User: The target is a bacterial DUF5615 domain-containing protein.

Target sequence: MRFKTDENLHPELAEFLRENGHDALTVWDQGLRGRADSDLAAACRSERRAMVTLDVGFADIRTYTPKQFAGLVVLRVTNQSRQSILPVAAQILNLLKSEPLIGQLWVVEDSNVRVREG

Starting nanobody: DVQLVESGGGLVQAGGSLRLSCAASGFTVRDYVMYWGRQAPGKGREWVSGITPDDGIEAYASSVKGRFTISRDNAKNTLYLQMNNLKPEDTALYYCARQTYGYRGDRPSYYWGQGTQVTVSS

Model: All the structures and binding effects here come from computation rather than measurement.

User: Numbering each chain sequentially, what does Tyr110Gln in the nanobody's CDR3 do?

Model: Computed binding goes down sharply. The binder's Tyr110 hydrogen-bonds to target Gln104, and with glutamine the model cannot place the nanobody reliably. Glutamine can also form hydrogen bonds, so the ring's reach or rigidity may be what matters. The starting design remains the current lead.

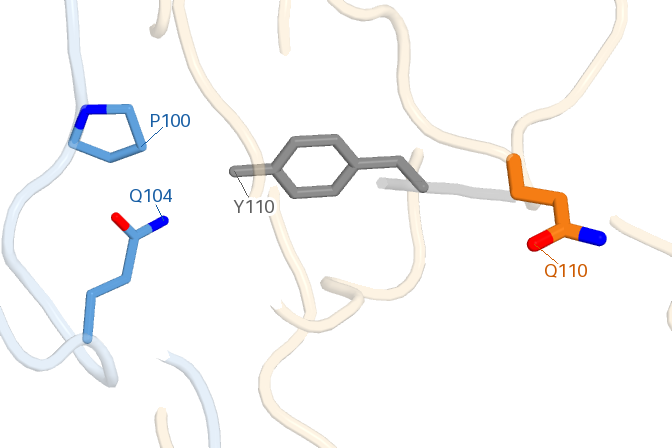
Tyr110Gln is overlaid on the earlier pose, with the old side chain gray, the new one orange and target Pro100 and Gln104 blue. The close-ups each come from a single predicted structure, whose polar contacts are dashed; some don't hold up in repeat predictions, and the text doesn't count them.

User: What about Ile57Trp in CDR2?

Model: Predicted affinity falls. Ile57 rests against target Arg48, Phe69, Ala70 and Ile102, whereas the tryptophan variant has no dependable pose. Its large double ring is probably too bulky for this patch.

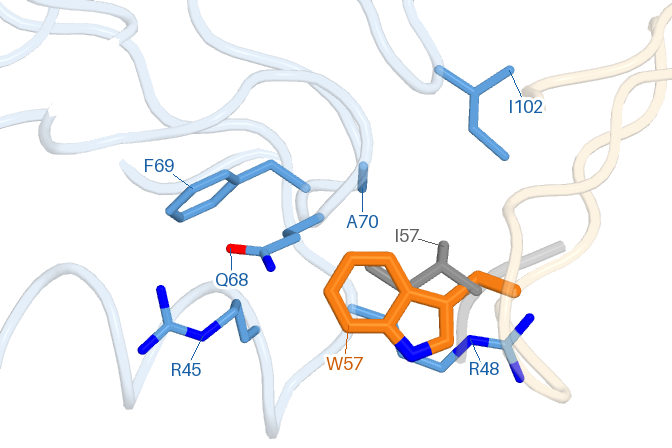
Ile57Trp is shown with target Arg48, Phe69, Ala70 and Ile102.

User: And Gly56Asp with Ile57Leu, in the same loop?

Model: Computed binding is about unchanged, so neither edit is kept. Asp56 preserves glycine's backbone hydrogen bond to target Arg48. Leu57 still meets target Arg48, Phe69 and Ala70, though not Ile102, and binder Tyr103 loses contact with target Arg116. A hydrophobic side chain of isoleucine's size seems acceptable at 57.

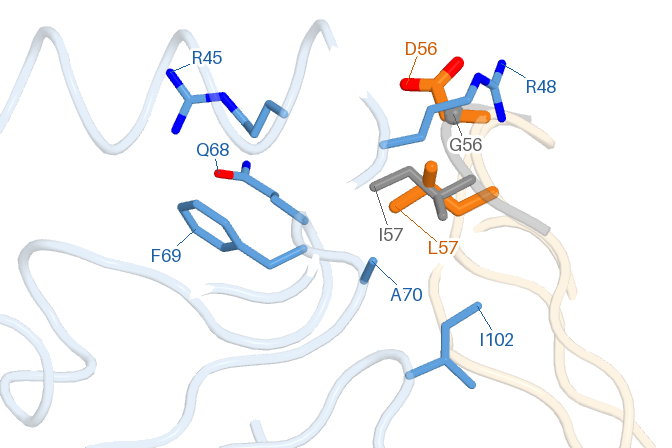
Gly56Asp and Ile57Leu appear with target Arg48, Phe69, Ala70 and Ile102.

User: How does Tyr101Gly in CDR3 fare?

Model: Predicted affinity rises, and this becomes the current lead. Tyr101 lies against target Glu117, while Gly101 hydrogen-bonds to it through the backbone. Binder Arg107 also gains a hydrogen bond to the backbone of target Val113, although binder Tyr35 loses one to target Gln104. Glycine's flexibility may let the loop settle along this target strand.

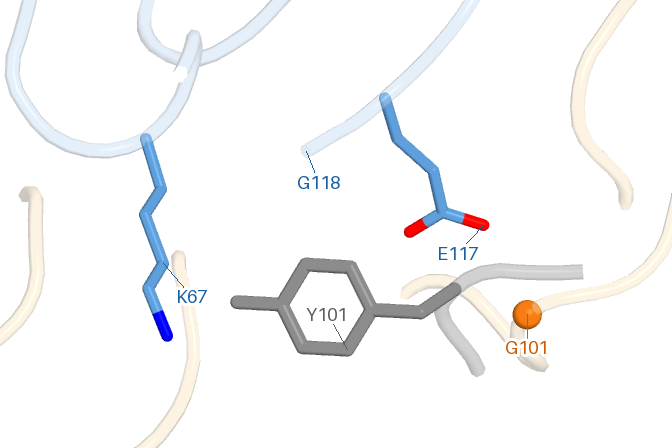
Tyr101Gly is shown with target Lys67, Glu117 and Gly118.

User: What happens with Ile57Glu?

Model: The variant is a far poorer predicted binder than the current lead. No reliable pose emerges once isoleucine is replaced. Target Arg48 might look like a partner for glutamate, but putting a charge against nonpolar Phe69 and Ala70 in that patch probably costs too much.

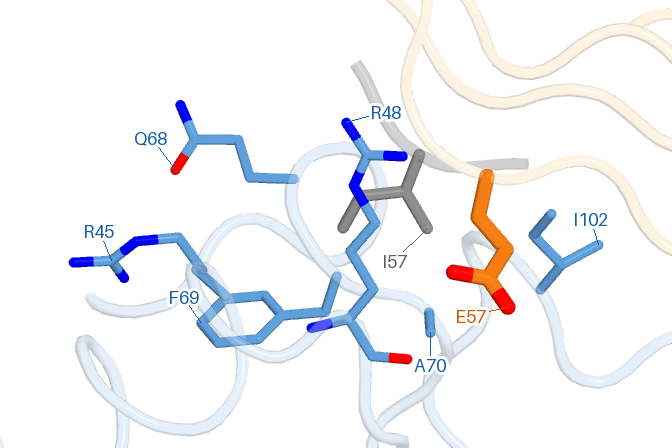
Ile57Glu appears with target Arg45, Arg48, Phe69 and Ala70.

User: What does Pro53Phe do in CDR2?

Model: The modelled interface deteriorates. Pro53 sits against target Lys67, and phenylalanine keeps that contact while adding target Gln68. The contacts do not explain the decline, though a bulky ring might fit this loop awkwardly.

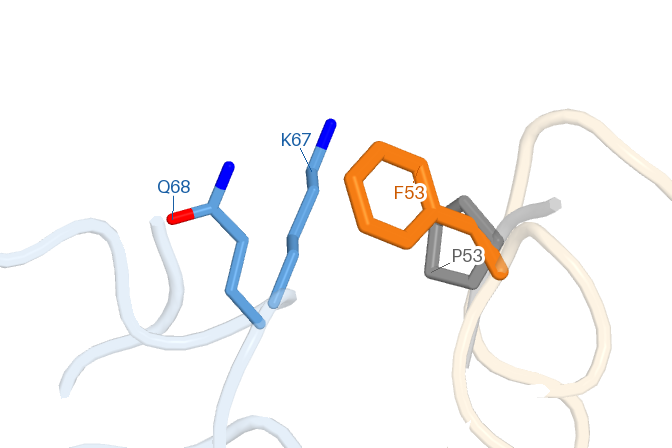
Pro53Phe is drawn beside target Lys67 and Gln68.

User: Suppose Pro53Asn is paired with Gln99Lys in CDR3?

Model: Predicted affinity holds roughly level, and the current lead stays. Asn53 touches target Lys67 as proline does. Lys99 retains glutamine's contact with target Glu117, adding a salt bridge to it and a hydrogen bond to the backbone of target Gly103. The new bonds may only repay the cost of shedding water, or the two edits may offset each other.

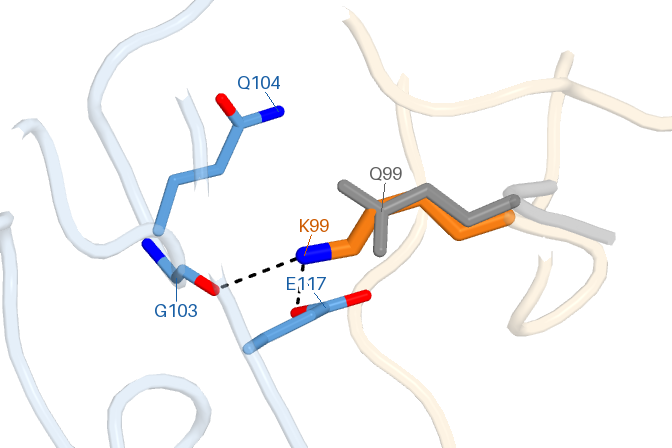
Gln99Lys is shown with target Gly103, Gln104 and Glu117.

User: How does Tyr110Arg compare?

Model: Computed binding goes down. In the current lead, Tyr110 hydrogen-bonds to target Glu99 and Gln104; arginine instead forms salt bridges with target Glu99 and Glu117. Binder Trp47 and Pro108 gain contacts, but binder Asp106 loses its hold on target Asn112 and Arg114. Arginine suits the nearby acids, yet pairing with them may pull CDR3 out of position.

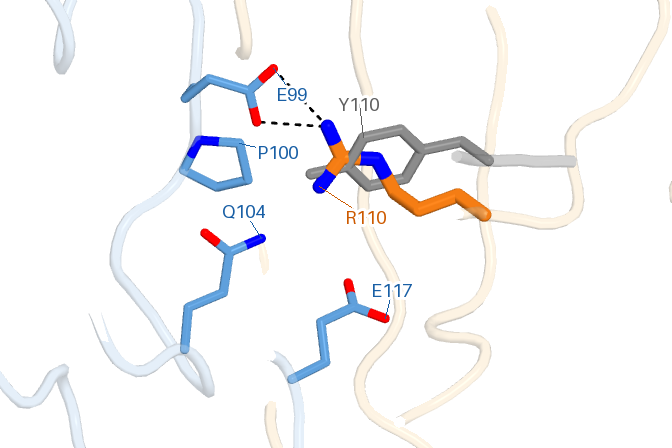
Tyr110Arg appears with target Glu99, Pro100, Gln104 and Glu117.

User: And Tyr110Val?

Model: This nanobody is much less likely to bind, by the model. Valine's side chain cannot replace tyrosine's hydrogen bonds to target Glu99 and Gln104, and the pose becomes uncertain. Together with glutamine and arginine, it suggests that the position favors a long, rigid side chain with a polar tip.

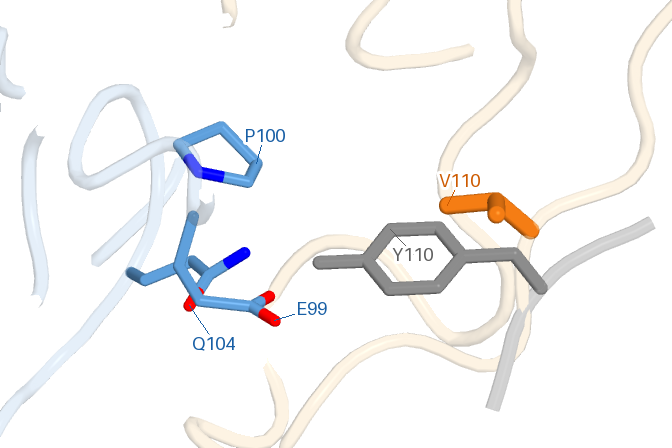
Tyr110Val is shown with target Glu99, Pro100 and Gln104.

User: What comes of Asp55Glu in CDR2 with Thr100Ser in CDR3?

Model: The modelled interface improves, and both edits join Tyr101Gly in the current lead. Neither position touches the target consistently, before or after, although binder Pro108 gains contact with target Glu117. The effect may be indirect, through loop shape, and this trial cannot assign it to either edit.

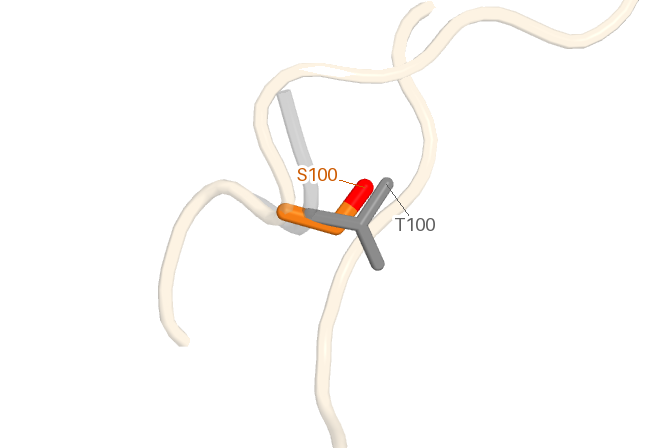
Thr100Ser is shown with no target residue close enough to draw.

User: What about Ala59His in CDR2 with Asp106Gln in CDR3?

Model: Predicted affinity falls steeply. His59 keeps alanine's contact with target Ile102 and adds target Met1. Asp106 hydrogen-bonds to target Asn112, lies against Arg114 and pairs backbone to backbone with Val115 on the same strand, whereas Gln106 only grazes Val115. Binder Tyr103 also loses its hydrogen bond to target Glu117, while binder Asp31 gains one to target Lys67. A loosened CDR3 is a plausible cause, but either edit could contribute.

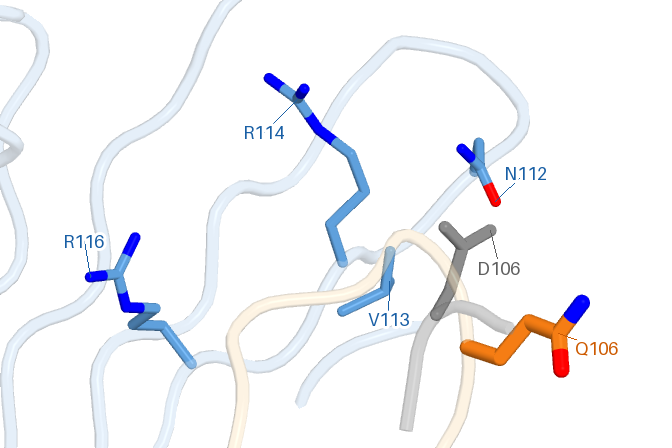
Asp106Gln appears with target Asn112, Val113, Arg114 and Arg116.

User: How do Tyr35Phe in CDR1 and Tyr103Arg in CDR3 fare together?

Model: They make a poorer predicted binder. Phe35 still rests on target Pro100 and Ile102 but lacks the hydroxyl that bonds to the latter's backbone. Tyr103 contacts target Arg116 and bonds to the backbone of target Glu117; Arg103 bonds to the backbone of target Val115 instead, bringing positive charge near target Arg114 and Arg116. Target Gln104 also switches partners, from binder Tyr110 to Gln99. Repulsion and the missing hydroxyl could both matter.

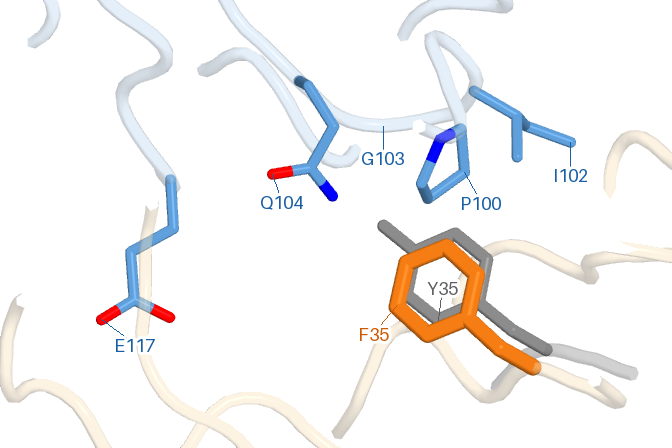
Tyr35Phe is drawn with target Pro100, Ile102 and Gln104.

User: What does Gln99Thr do?

Model: Computed binding goes up, and the edit is carried into the current lead. Glutamine simply leans on target Glu117, while threonine keeps that contact and adds a hydrogen bond. Its short side chain may hold a hydroxyl by the acid with little loss of freedom. The gain comes despite binder Thr52, Arg107 and Tyr110 losing contacts with target Lys67, Leu95 and Glu99, respectively.

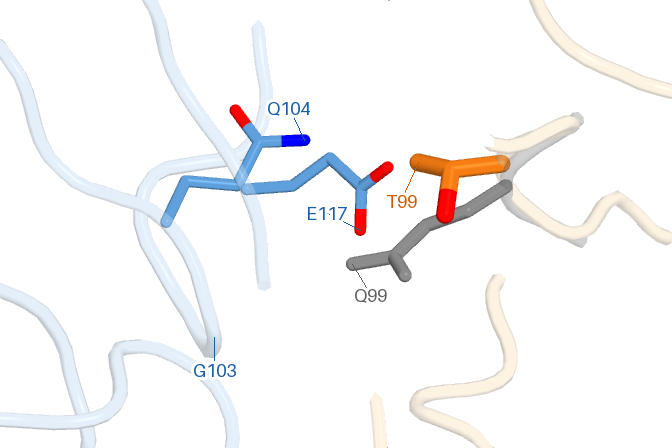
Gln99Thr is shown with target Gly103, Gln104 and Glu117.

User: And Tyr35Val?

Model: The modelled interface deteriorates badly. Tyr35 covers target Pro100 and Ile102 and hydrogen-bonds to the target's Ile102 backbone and Gln104. Valine retains only the Pro100 contact. Binder Val33, Trp47 and Thr52 pick up contacts, but Asp106 and Arg107 in CDR3 lose some along the target strand. Valine is probably too short to stand in for the ring and its hydroxyl.

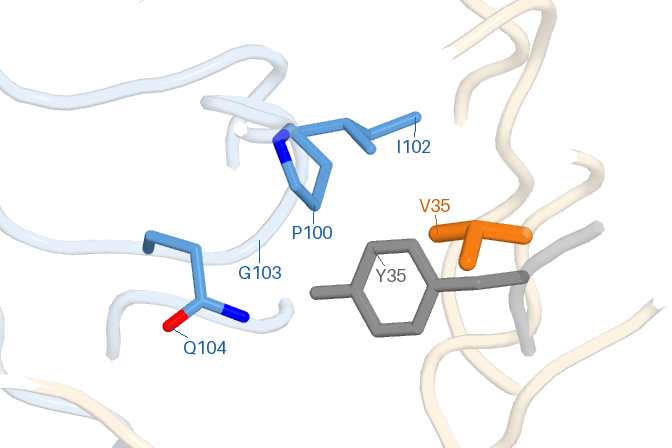
Tyr35Val appears with target Pro100, Ile102, Gly103 and Gln104.

User: What is the effect of Asp106Gly?

Model: Predicted affinity falls. Glycine preserves the backbone pairing with target Val115 but gives up aspartate's hydrogen bond to target Asn112 and its contact with target Arg114. Binder Thr52 regains target Lys67. This single edit suggests that the aspartate side chain itself contributes, perhaps helped by the arginine's opposite charge.

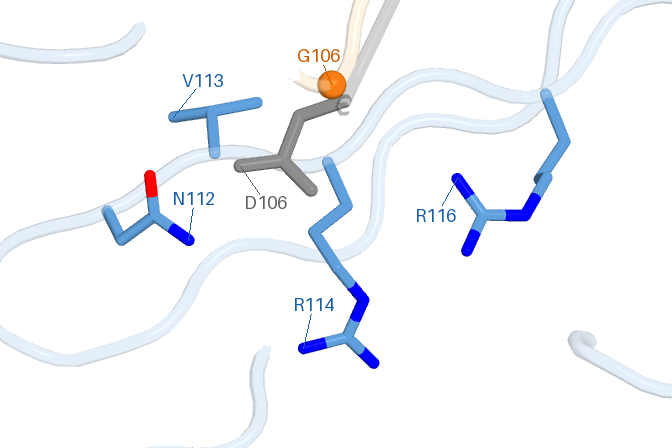
Asp106Gly is shown with target Asn112, Val113, Arg114 and Arg116.

User: What about Asp31Glu in CDR1 with Gly50Arg in CDR2?

Model: By the model, the variant is far less likely to bind. Asp31 only brushes target Lys67, as Gly50 does target Ile102, and after the edits no trustworthy pose remains. Arginine may crowd a space that suits glycine, though the trial does not separate the two edits.

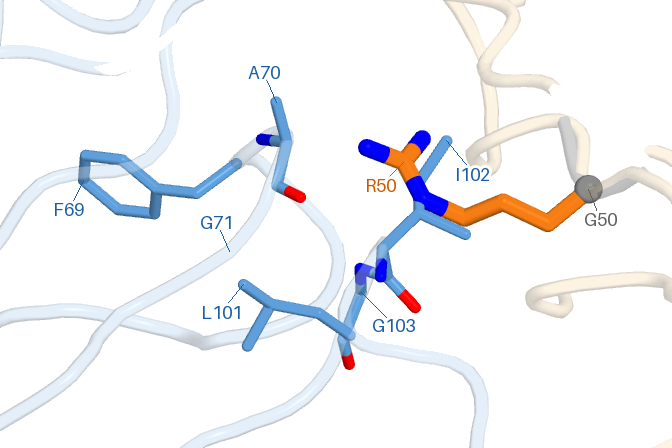
Gly50Arg is overlaid on the earlier pose beside target Phe69, Ala70, Leu101 and Ile102.

User: And Asp106Gly combined with Pro108Ala in CDR3?

Model: Computed binding goes down a long way. Gly106 now merely skims target Val113 and Val115, without aspartate's hydrogen bonds. Pro108 nestles against target Val115 and Glu117, which alanine hardly reaches. Binder Arg107 loses target Val113 and Val115, though binder Tyr103 gains the latter. Since Asp106Gly alone costs less, proline probably helps brace the loop against the strand.

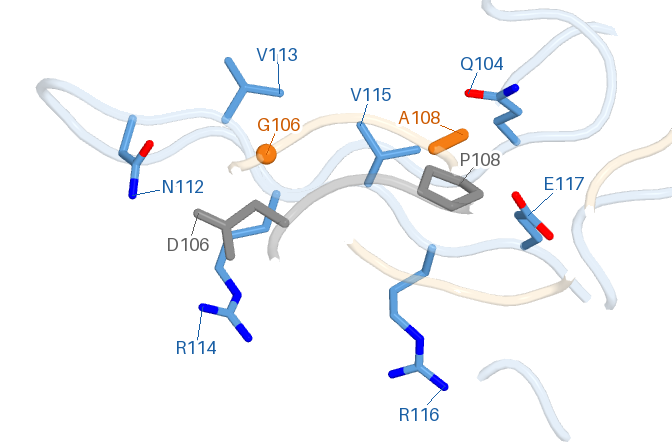
Asp106Gly and Pro108Ala appear with target Asn112, Arg114, Val115 and Glu117.

User: Which design comes out best overall?

Model: The one carrying Asp55Glu, Gln99Thr, Thr100Ser and Tyr101Gly. It is a far better predicted binder than the start, and its interface is modelled with moderate confidence.

Final nanobody: DVQLVESGGGLVQAGGSLRLSCAASGFTVRDYVMYWGRQAPGKGREWVSGITPDEGIEAYASSVKGRFTISRDNAKNTLYLQMNNLKPEDTALYYCARTSGGYRGDRPSYYWGQGTQVTVSS

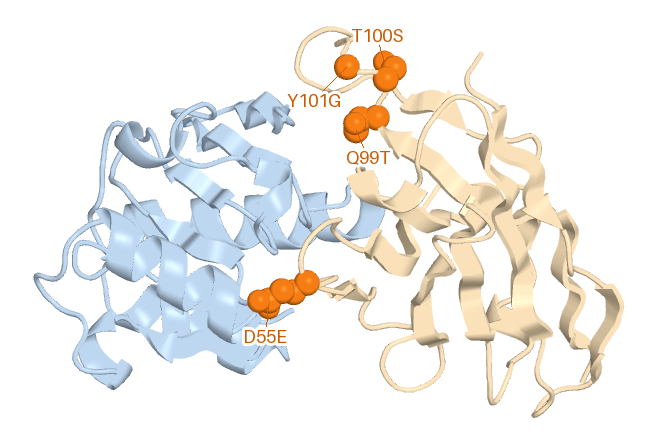
The final complex shows the target in pale blue, the binder in pale orange and the side chains that differ from the start as orange spheres.

User: What does this target want from a binder?

Model: The predictions favor a CDR3 lying along target residues Asn112 to Glu117. On the binder, that means a small hydroxyl side chain at 99, flexible glycine at 101, aspartate at 106 and probably proline at 108, with Tyr103 and Arg107 bonding to the target backbone. Glu55 and Ser100 help as a pair, apparently indirectly.

They also favor tyrosines at binder positions 35 and 110, both reaching target Gln104, and a medium-sized hydrophobic side chain at 57 against target Arg48, Phe69 and Ala70. Framework Trp47 contacts target Leu96, Glu99 and Pro100, though no trial tests it.

The model disfavors trading either of those tyrosines for valine, putting glutamine or arginine at 110, placing large rings at 53 or 57, and introducing an acid at 57. Paired edits also hint at avoiding bulk at binder positions 50 and 59, and positive charge at 103 beside the target's arginines.